The target is a YbaK/aminoacyl-tRNA synthetase-associated domain-containing protein from Fusobacterium.

Target sequence: MEEKFEVSELLSGRPDREISDKEKDCYDMLDELDIYYERVEFNIFPETLEDLCKSDEKLKMPGIKNLMFKTKNGSQFFLLVLARSEKLDIKEFRAKHGLSKIEMAKDADLEKVLNTHSGAVSITELMYDKDNKIKLYIDEKLLEQEYMRFHPNENLATLKIKMKDFKEKVIPYLKHEVNIL

Starting minibinder sequence: MIRRYEEFSEEEKEFVDFFLNEAEKEGLSQEELDKVFSADEEQLDVGRSLVELEGWTAEEAIEFIR

A model of the two together, with the target as the first chain:
């Protein structure tokens, strides 16, 4: 197989390829919720910012980043979703939400909290956080866009849906409140 | 509030050393180095994590944390 990262044209519906159980869970959710989606497929995992920019171009959407943080004592986890071009003011974030010092969660932390394999974190993986150990924070600017993007629980594709569907259908399904970053 | 290297704790020095090593590899500007030496432990740790865990360049990580 090719080692060079490539992104498909924009597609609709489920992939024809074999999909993992985690991918199936995401597509099943979208079907259950009657959500129209488009997607791009990757031949290999993206590794670089250049790789990610290729997907941005095909989706015609600005890039986002999903960063998992935790308090240093491990008492709370946070999934932060913001535009890839945006910066995080850590002190401001902590002050706004009354948080102690934070650090990025490591792969071992992610496996324990989400009870899943390692990989790029996706908002939809919150479906596996049944104890609500992770608080979801989204940049308000992203919520003002026409579309939302996310991996289907695996980082071999990126989905694109209407923001209205994300807010009104996906978020309630995930049973996690959106906190403004 | 640029600190001298000796003003950092041992834990902070680990993070600062990481960025100094990356500066040799990437050729970071003095402005970028000034940001490293003005950052606190939390900012340095997040910056290092972005490079190590997310594959960012040191330049990108330094510009992200403030």
């Amino acid at each position: 197989m090719e080692e060079k990262f490539e992104v498909s044209e924009l597609l609709s519906g489920r992939p024809d390829r074999e999909i993992s159980d985690k991918e199936k869970d995401c597509y099943d959710m979208l079907d259950e919720l009657d959500i129209y989606y488009e997607r791009v497929e990757f031949n290999i995992f993206p590794e670089t910012l250049e790789d990610l920019c290729k997907s941005d171009e095909k989706l015609k959407m600005p890039g986002i980043k999903n960063l998992m943080f935790k308090t240093k004592n491990g008492s709370q986890f946070f999934l932060l979703v913001l535009a890839r071009s945006e910066k995080l003011d850590i002190k401001e974030f902590r002050a706004k939400h009354g948080l102690s010092k934070i650090e990025m969660a490591k792969d071992a932390d992610l496996e324990k909290v989400l009870n899943t394999h390692s990989g790029a974190v996706s908002i939809t993986e919150l479906m596996y956080d049944k104890d609500n150990k992770i608080k979801l924070y989204i940049d308000e600017k992203l919520l003002e866009q026409e579309y939302m993007r996310f991996h289907p629980n695996e980082n071999l594709a990126t989905l694109k849906i209407k923001m209205k569907d994300f807010k009104e259908k996906v978020i309630p399904y995930l049973k996690h409140e959106v906190n403004i970053l | 509030m640029i600190r001298r290297y000796e003003e950092f704790s041992e834990e902070e020095k680990e993070f600062v050393d990481f960025f100094l090593n990356e500066a040799e590899k990437e050729g970071l500007s003095q402005e970028e180095l000034d940001k490293v030496f003005s950052a606190d432990e939390e900012q340095l740790d997040v910056g290092r994590s972005l490079v190590e865990l997310e594959g960012w360049t040191a330049e990108e990580a330094i510009e992200f944390i403030r």

All structures and mutation effects here come from computation, and none has been measured in an experiment.

What does E41→Q, in helix 3, do to the starting binder? Predicted affinity falls sharply. E41 only grazes the target's K72, yet with glutamine the binder cannot be placed reliably. Losing a negative charge near a lysine may matter, though so light a contact hardly explains the drop. The starting sequence remains the working design.

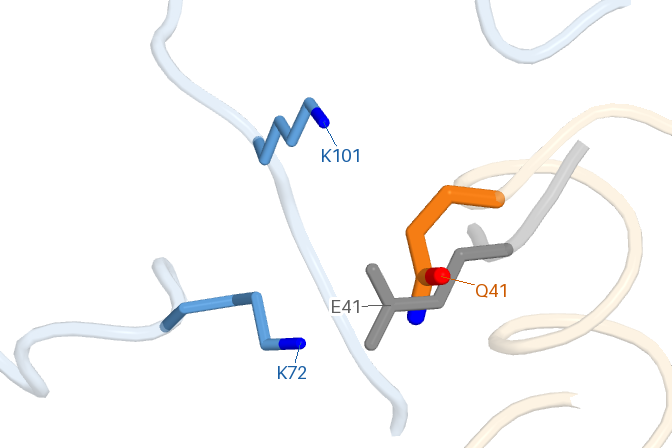
E41→Q overlaid on the earlier pose near target K72 and K101, with the old side chain gray, the new one orange and target residues blue. These views use one predicted model apiece and draw its polar contacts as dashes; only those that persist from model to model count as bonds in the text.

How does the binder fare with W56→G/R66→Y? It is expected to be a much weaker binder. These loop residues originally lie against the target's K65 and K87, respectively, and the new design has no dependable binding position. Glycine removes a broad aromatic surface and may loosen the loop, but either mutation could be responsible.

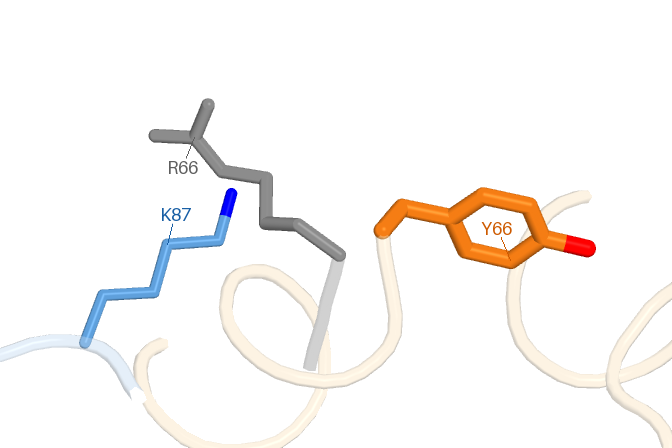
The binder's R66→Y beside target K87.

What follows from E63→Q in binder helix 4? The predicted effect is strongly negative. E63 forms a salt bridge with the target's K87, and after the mutation the modelled complex becomes uncertain. Glutamine is about the same size but neutral, which suggests that the charge matters here.

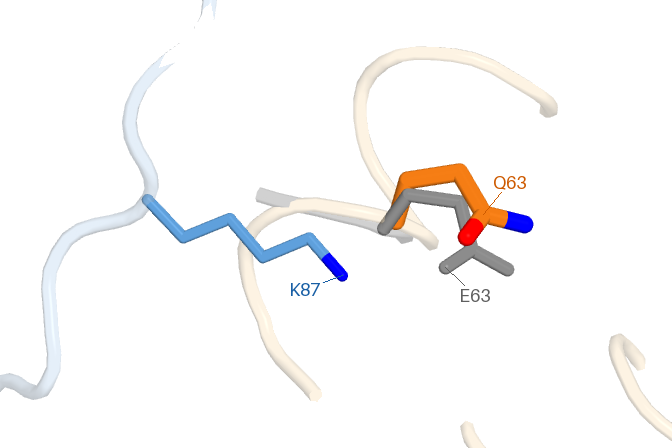
E63→Q superimposed on the earlier pose, with target K87.

Does D40→F/E41→D/E63→D help or hurt? Predicted affinity falls steeply, and no clear pose emerges. Beforehand, binder D40 and E63 form salt bridges with target K91 and K87, while E41 brushes target K72. The new aspartates keep their charge with less reach, whereas phenylalanine cannot form a salt bridge. That makes D40→F a plausible cause, though it is not tested alone.

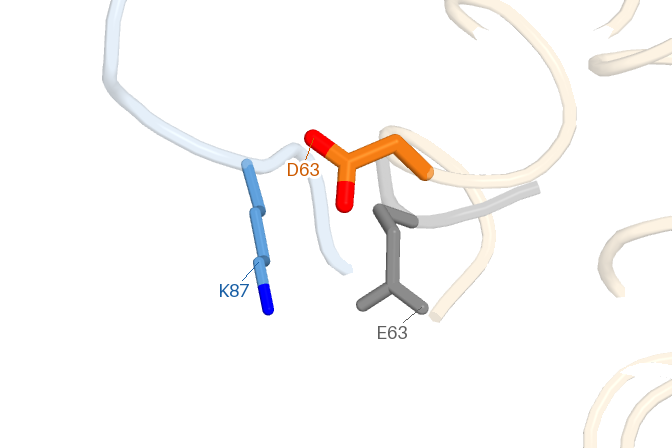
E63→D overlaid on the earlier pose near target K87.

What happens with Q43→M/E60→Y/F64→Y? This design is expected to bind far more weakly, and its placement is unresolved. Binder Q43 only skims target I90 and K91, as E60 does target L49. Binder F64, however, nestles among target K65, L67, L82, E86, K87 and L88. Tyrosine's hydroxyl may be hard to accommodate in that partly hydrophobic pocket, although the other mutations could contribute.

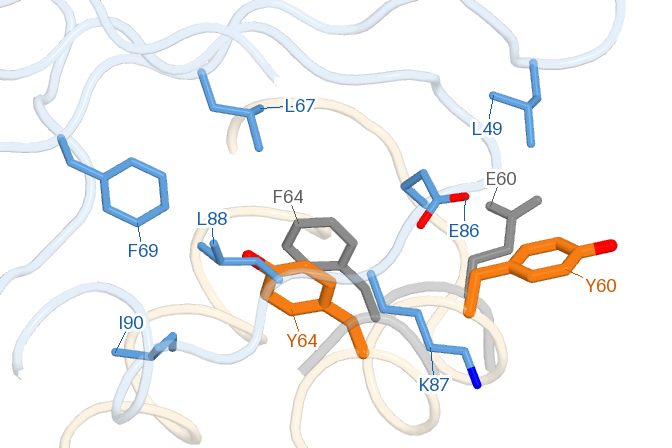
F64→Y/E60→Y laid over the earlier pose, with target L49, L67, F69, E86, K87, L88 and I90.

How does E42→W/R66→F compare with the working design? The predicted effect is large and negative, leaving no trustworthy pose. Binder E42 forms salt bridges with target K91 and R94 and a hydrogen bond to the backbone of target I102. Bulky, neutral tryptophan probably cannot replace this network. Binder R66, which rests on target K87, changes too, so the cause is not isolated.

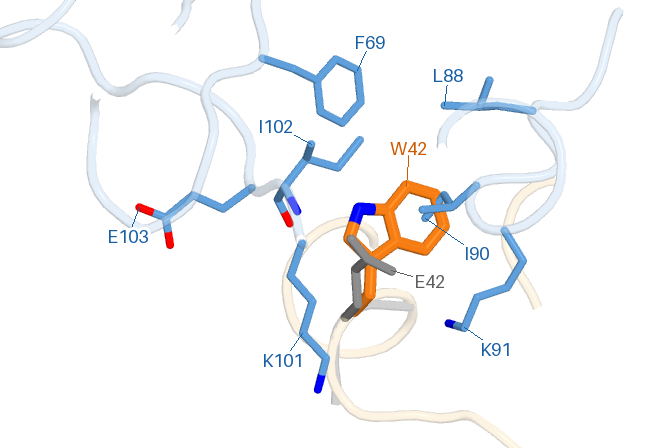
E42→W on the earlier pose, among target residues including I90, K91, K101 and I102.

Where does E22→Q/E63→D take the binder? Predicted affinity rises, and this becomes the working design. Binder position 22 has no lasting target contact before or after. D63 keeps the salt bridge to target K87, and binder L53 gains contact with target K106. A shorter acid thus seems acceptable at 63 where a neutral amide is not, but the gain cannot be assigned to either mutation.

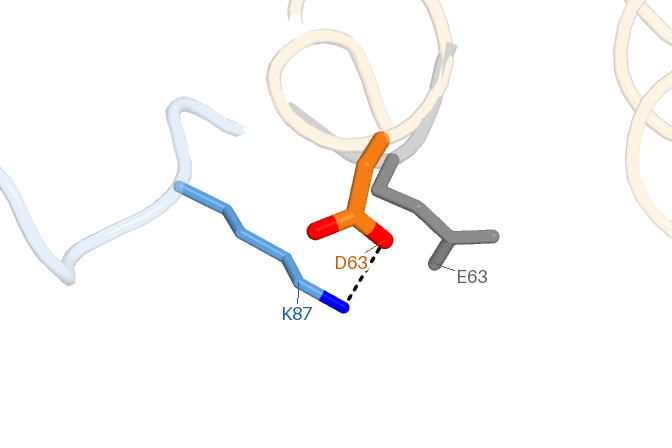
The binder's E63→D next to target K87.

What does N21→Q in binder helix 1 do? Predicted affinity is essentially unchanged, and the working design stays as it is. Neither amide side chain touches the target consistently, so the extra length probably has little to act on.

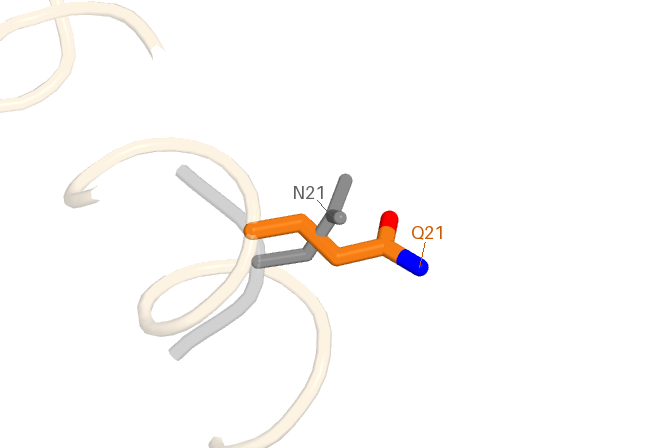
The binder's N21→Q, with no target residue close enough to draw.

What comes of R66→I at the binder's C-terminus? The result is expected to be a stronger binder and becomes the working design. R66 leans on target K87, whereas I66 makes no persistent contact. Nearby, binder F64 gains contact with target E86, and binder I65 with target L88. Removing a positive charge beside a lysine may let this end settle closer.

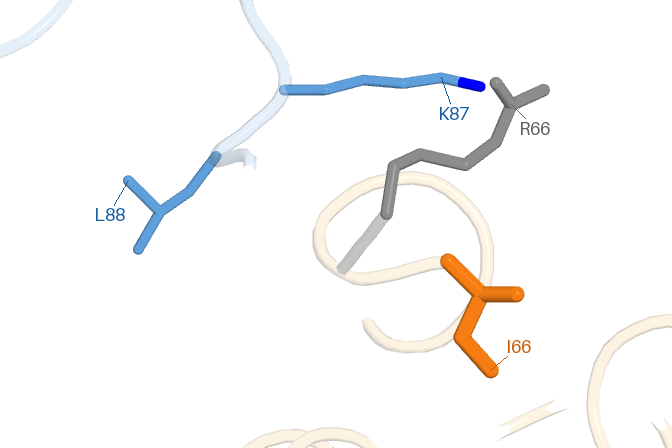
The binder's R66→I with target K87 and L88.

How does the working design respond to E42→G/L50→V/I65→A? Predicted affinity falls a long way, and the binder's position becomes uncertain. Beforehand, E42 pairs with target R94 and bonds to the target's I102 backbone, L50 covers target L67 and M104, and I65 meets target L88 and I90. Each mutation shrinks a contacting side chain, so polar anchoring and hydrophobic packing may both suffer.

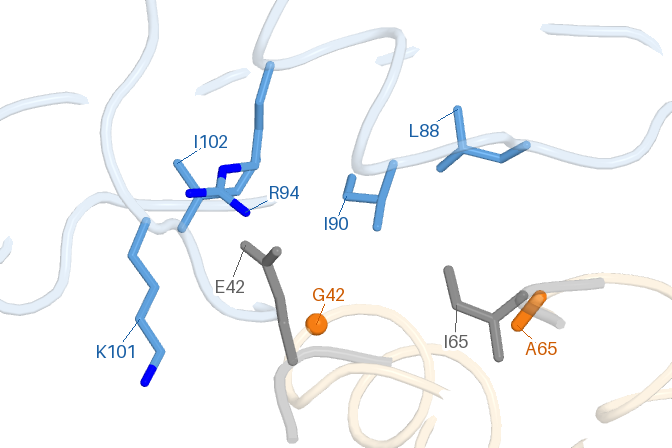
The binder's E42→G/I65→A with target L88, I90, R94, K101 and I102.

What about E42→S/L50→I? The predicted effect is heavily negative, with no convincing complex. Serine lacks the charge and reach that E42 uses to pair with target R94. Isoleucine stays hydrophobic but branches nearer the backbone, which may alter the fit against target L67 and M104. Every design replacing binder E42 fares badly, suggesting it is an anchor, though each carries other mutations.

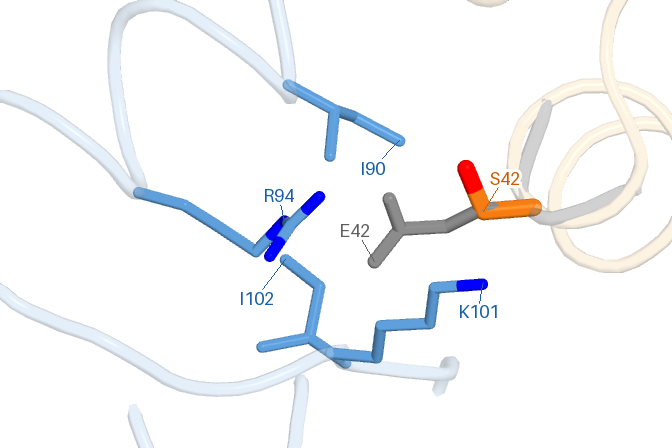
E42→S overlaid on the earlier pose, with target I90, R94, K101 and I102.

Which way does N21→Q/A39→M/E54→R move the binder? The predicted effect is positive, and all three mutations enter the working design. Binder positions 21 and 39 still make no steady contact. E54 lies against target L67 and M104, while R54 instead hydrogen-bonds to the backbone of target N66.

Binder I66 now touches target K87 and D89 and forms a backbone hydrogen bond with L88, while binder I65 loses target L88 and I90, and binder V46 loses target M104. R54 is a plausible source of the gain, since N21→Q alone changes little, but A39→M cannot be excluded.

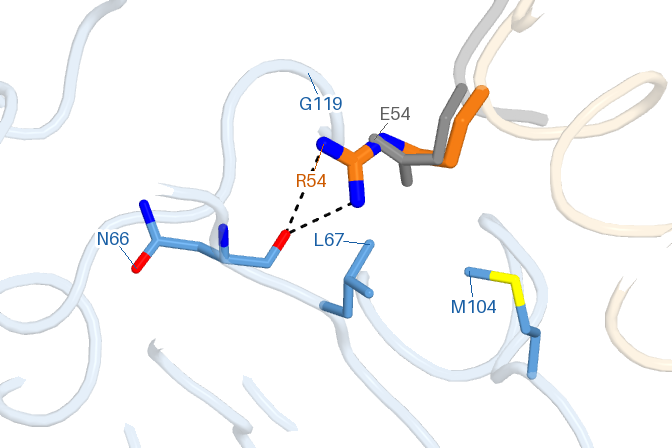
The binder's E54→R with target N66, L67, M104 and G119.

What is the effect of F64→M/I66→F? A much weaker binder is expected. M64 keeps contact with target K65, L67 and L88, including the backbone bond, but loses L82, E86 and K87. Binder F66 merely grazes target K87, giving up the D89 contact and L88 backbone bond, and binder L50 loses target L67. Methionine may fill the pocket less fully than a ring, while phenylalanine may be too bulky at 66.

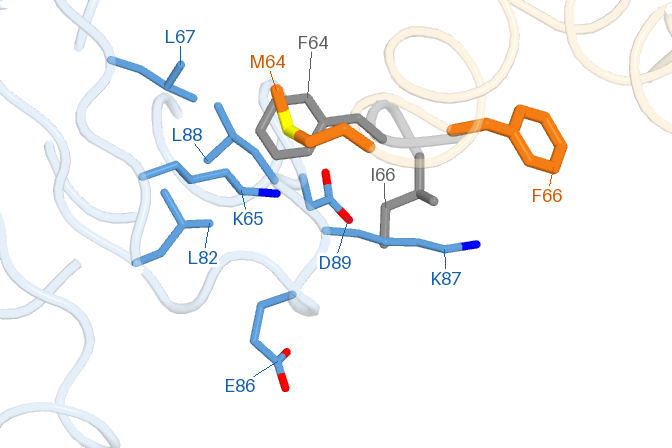
The binder's F64→M/I66→F with target K65, L67, L82, E86, K87, L88 and D89.

How does R54→M/I66→P turn out? Predicted affinity falls. Binder M54 trades the hydrogen bond to target N66 for contact with target M104. Binder P66 sits against target L88 and D89 without the backbone bond, consistent with proline having no amide hydrogen to donate. Either lost bond could account for the decline.

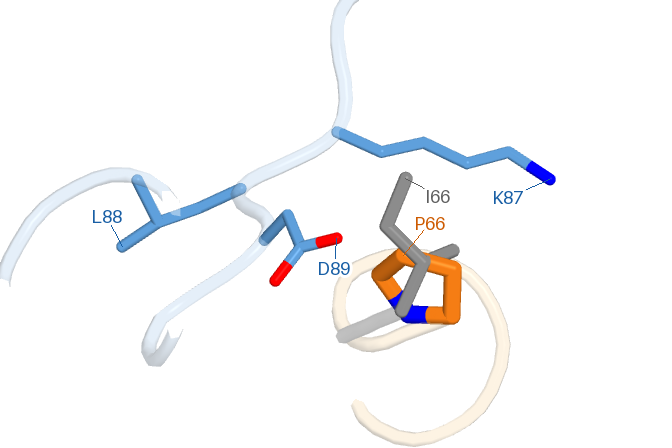
The binder's I66→P beside target K87, L88 and D89.

What does D45→L in binder helix 3 bring? It is expected to give a weaker binder. D45 sits near the similarly charged target E103, and leucine replaces that apparent repulsion with packing. Binder K35 also leaves the like charge of target K87. However, binder I66 loses its contact with K87 and its backbone bond to target L88. These distant losses may outweigh the relief, though the contacts do not show why they occur.

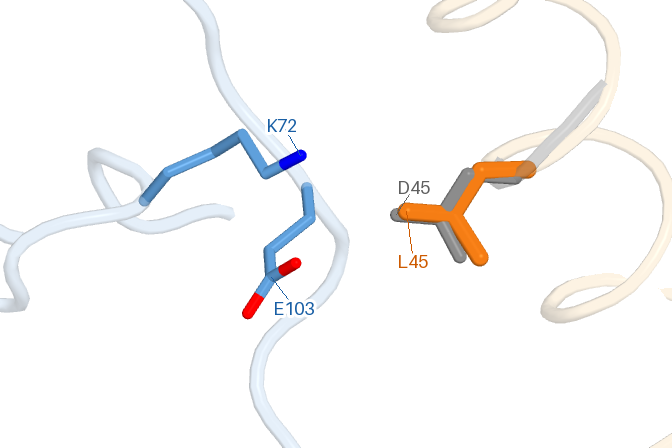
The binder's D45→L with target K72 and E103.

The best design overall carries N21→Q/E22→Q/A39→M/E54→R/E63→D/R66→I. Its interface is confidently modelled, and its predicted affinity is far above that of the start.

Final sequence: MIRRYEEFSEEEKEFVDFFLQQAEKEGLSQEELDKVFSMDEEQLDVGRSLVELRGWTAEEAIDFII

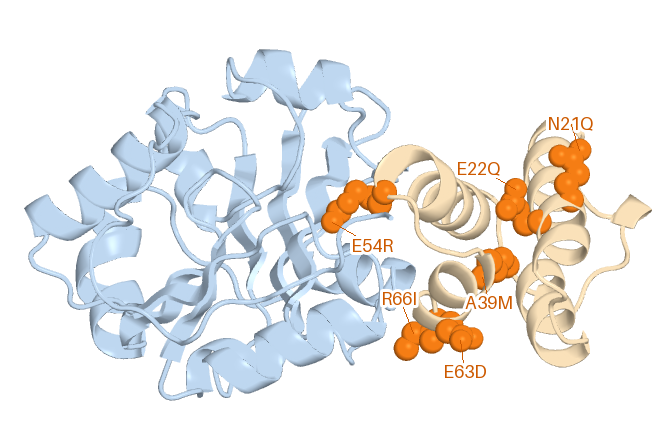
The final complex, with the target pale blue, the binder pale orange and side chains that differ from the start as orange spheres.

The predictions favor a binder that meets this target's basic residues with acids: D40 for target K91, E41 for K72 and E42 for R94. Binder position 63 also appears to prefer an acid, although its salt bridge is not among the final contacts. Hydrophobic binder residues V46 and L50 cover target F69, I90, L67 and M104, while binder L53 and W56 rest on target lysines. Phenylalanine at binder position 64 fills the pocket around target L67, L82 and L88.

Arginine at binder position 54 and isoleucine at 66 are favored in the final setting, where both residues hydrogen-bond to the target's backbone. The predictions argue against neutralizing binder positions 41 or 63 and against leucine at 45. With less certainty, because the mutations come in combinations, they also discourage replacing the binder's D40, E42, L50, W56 or F64.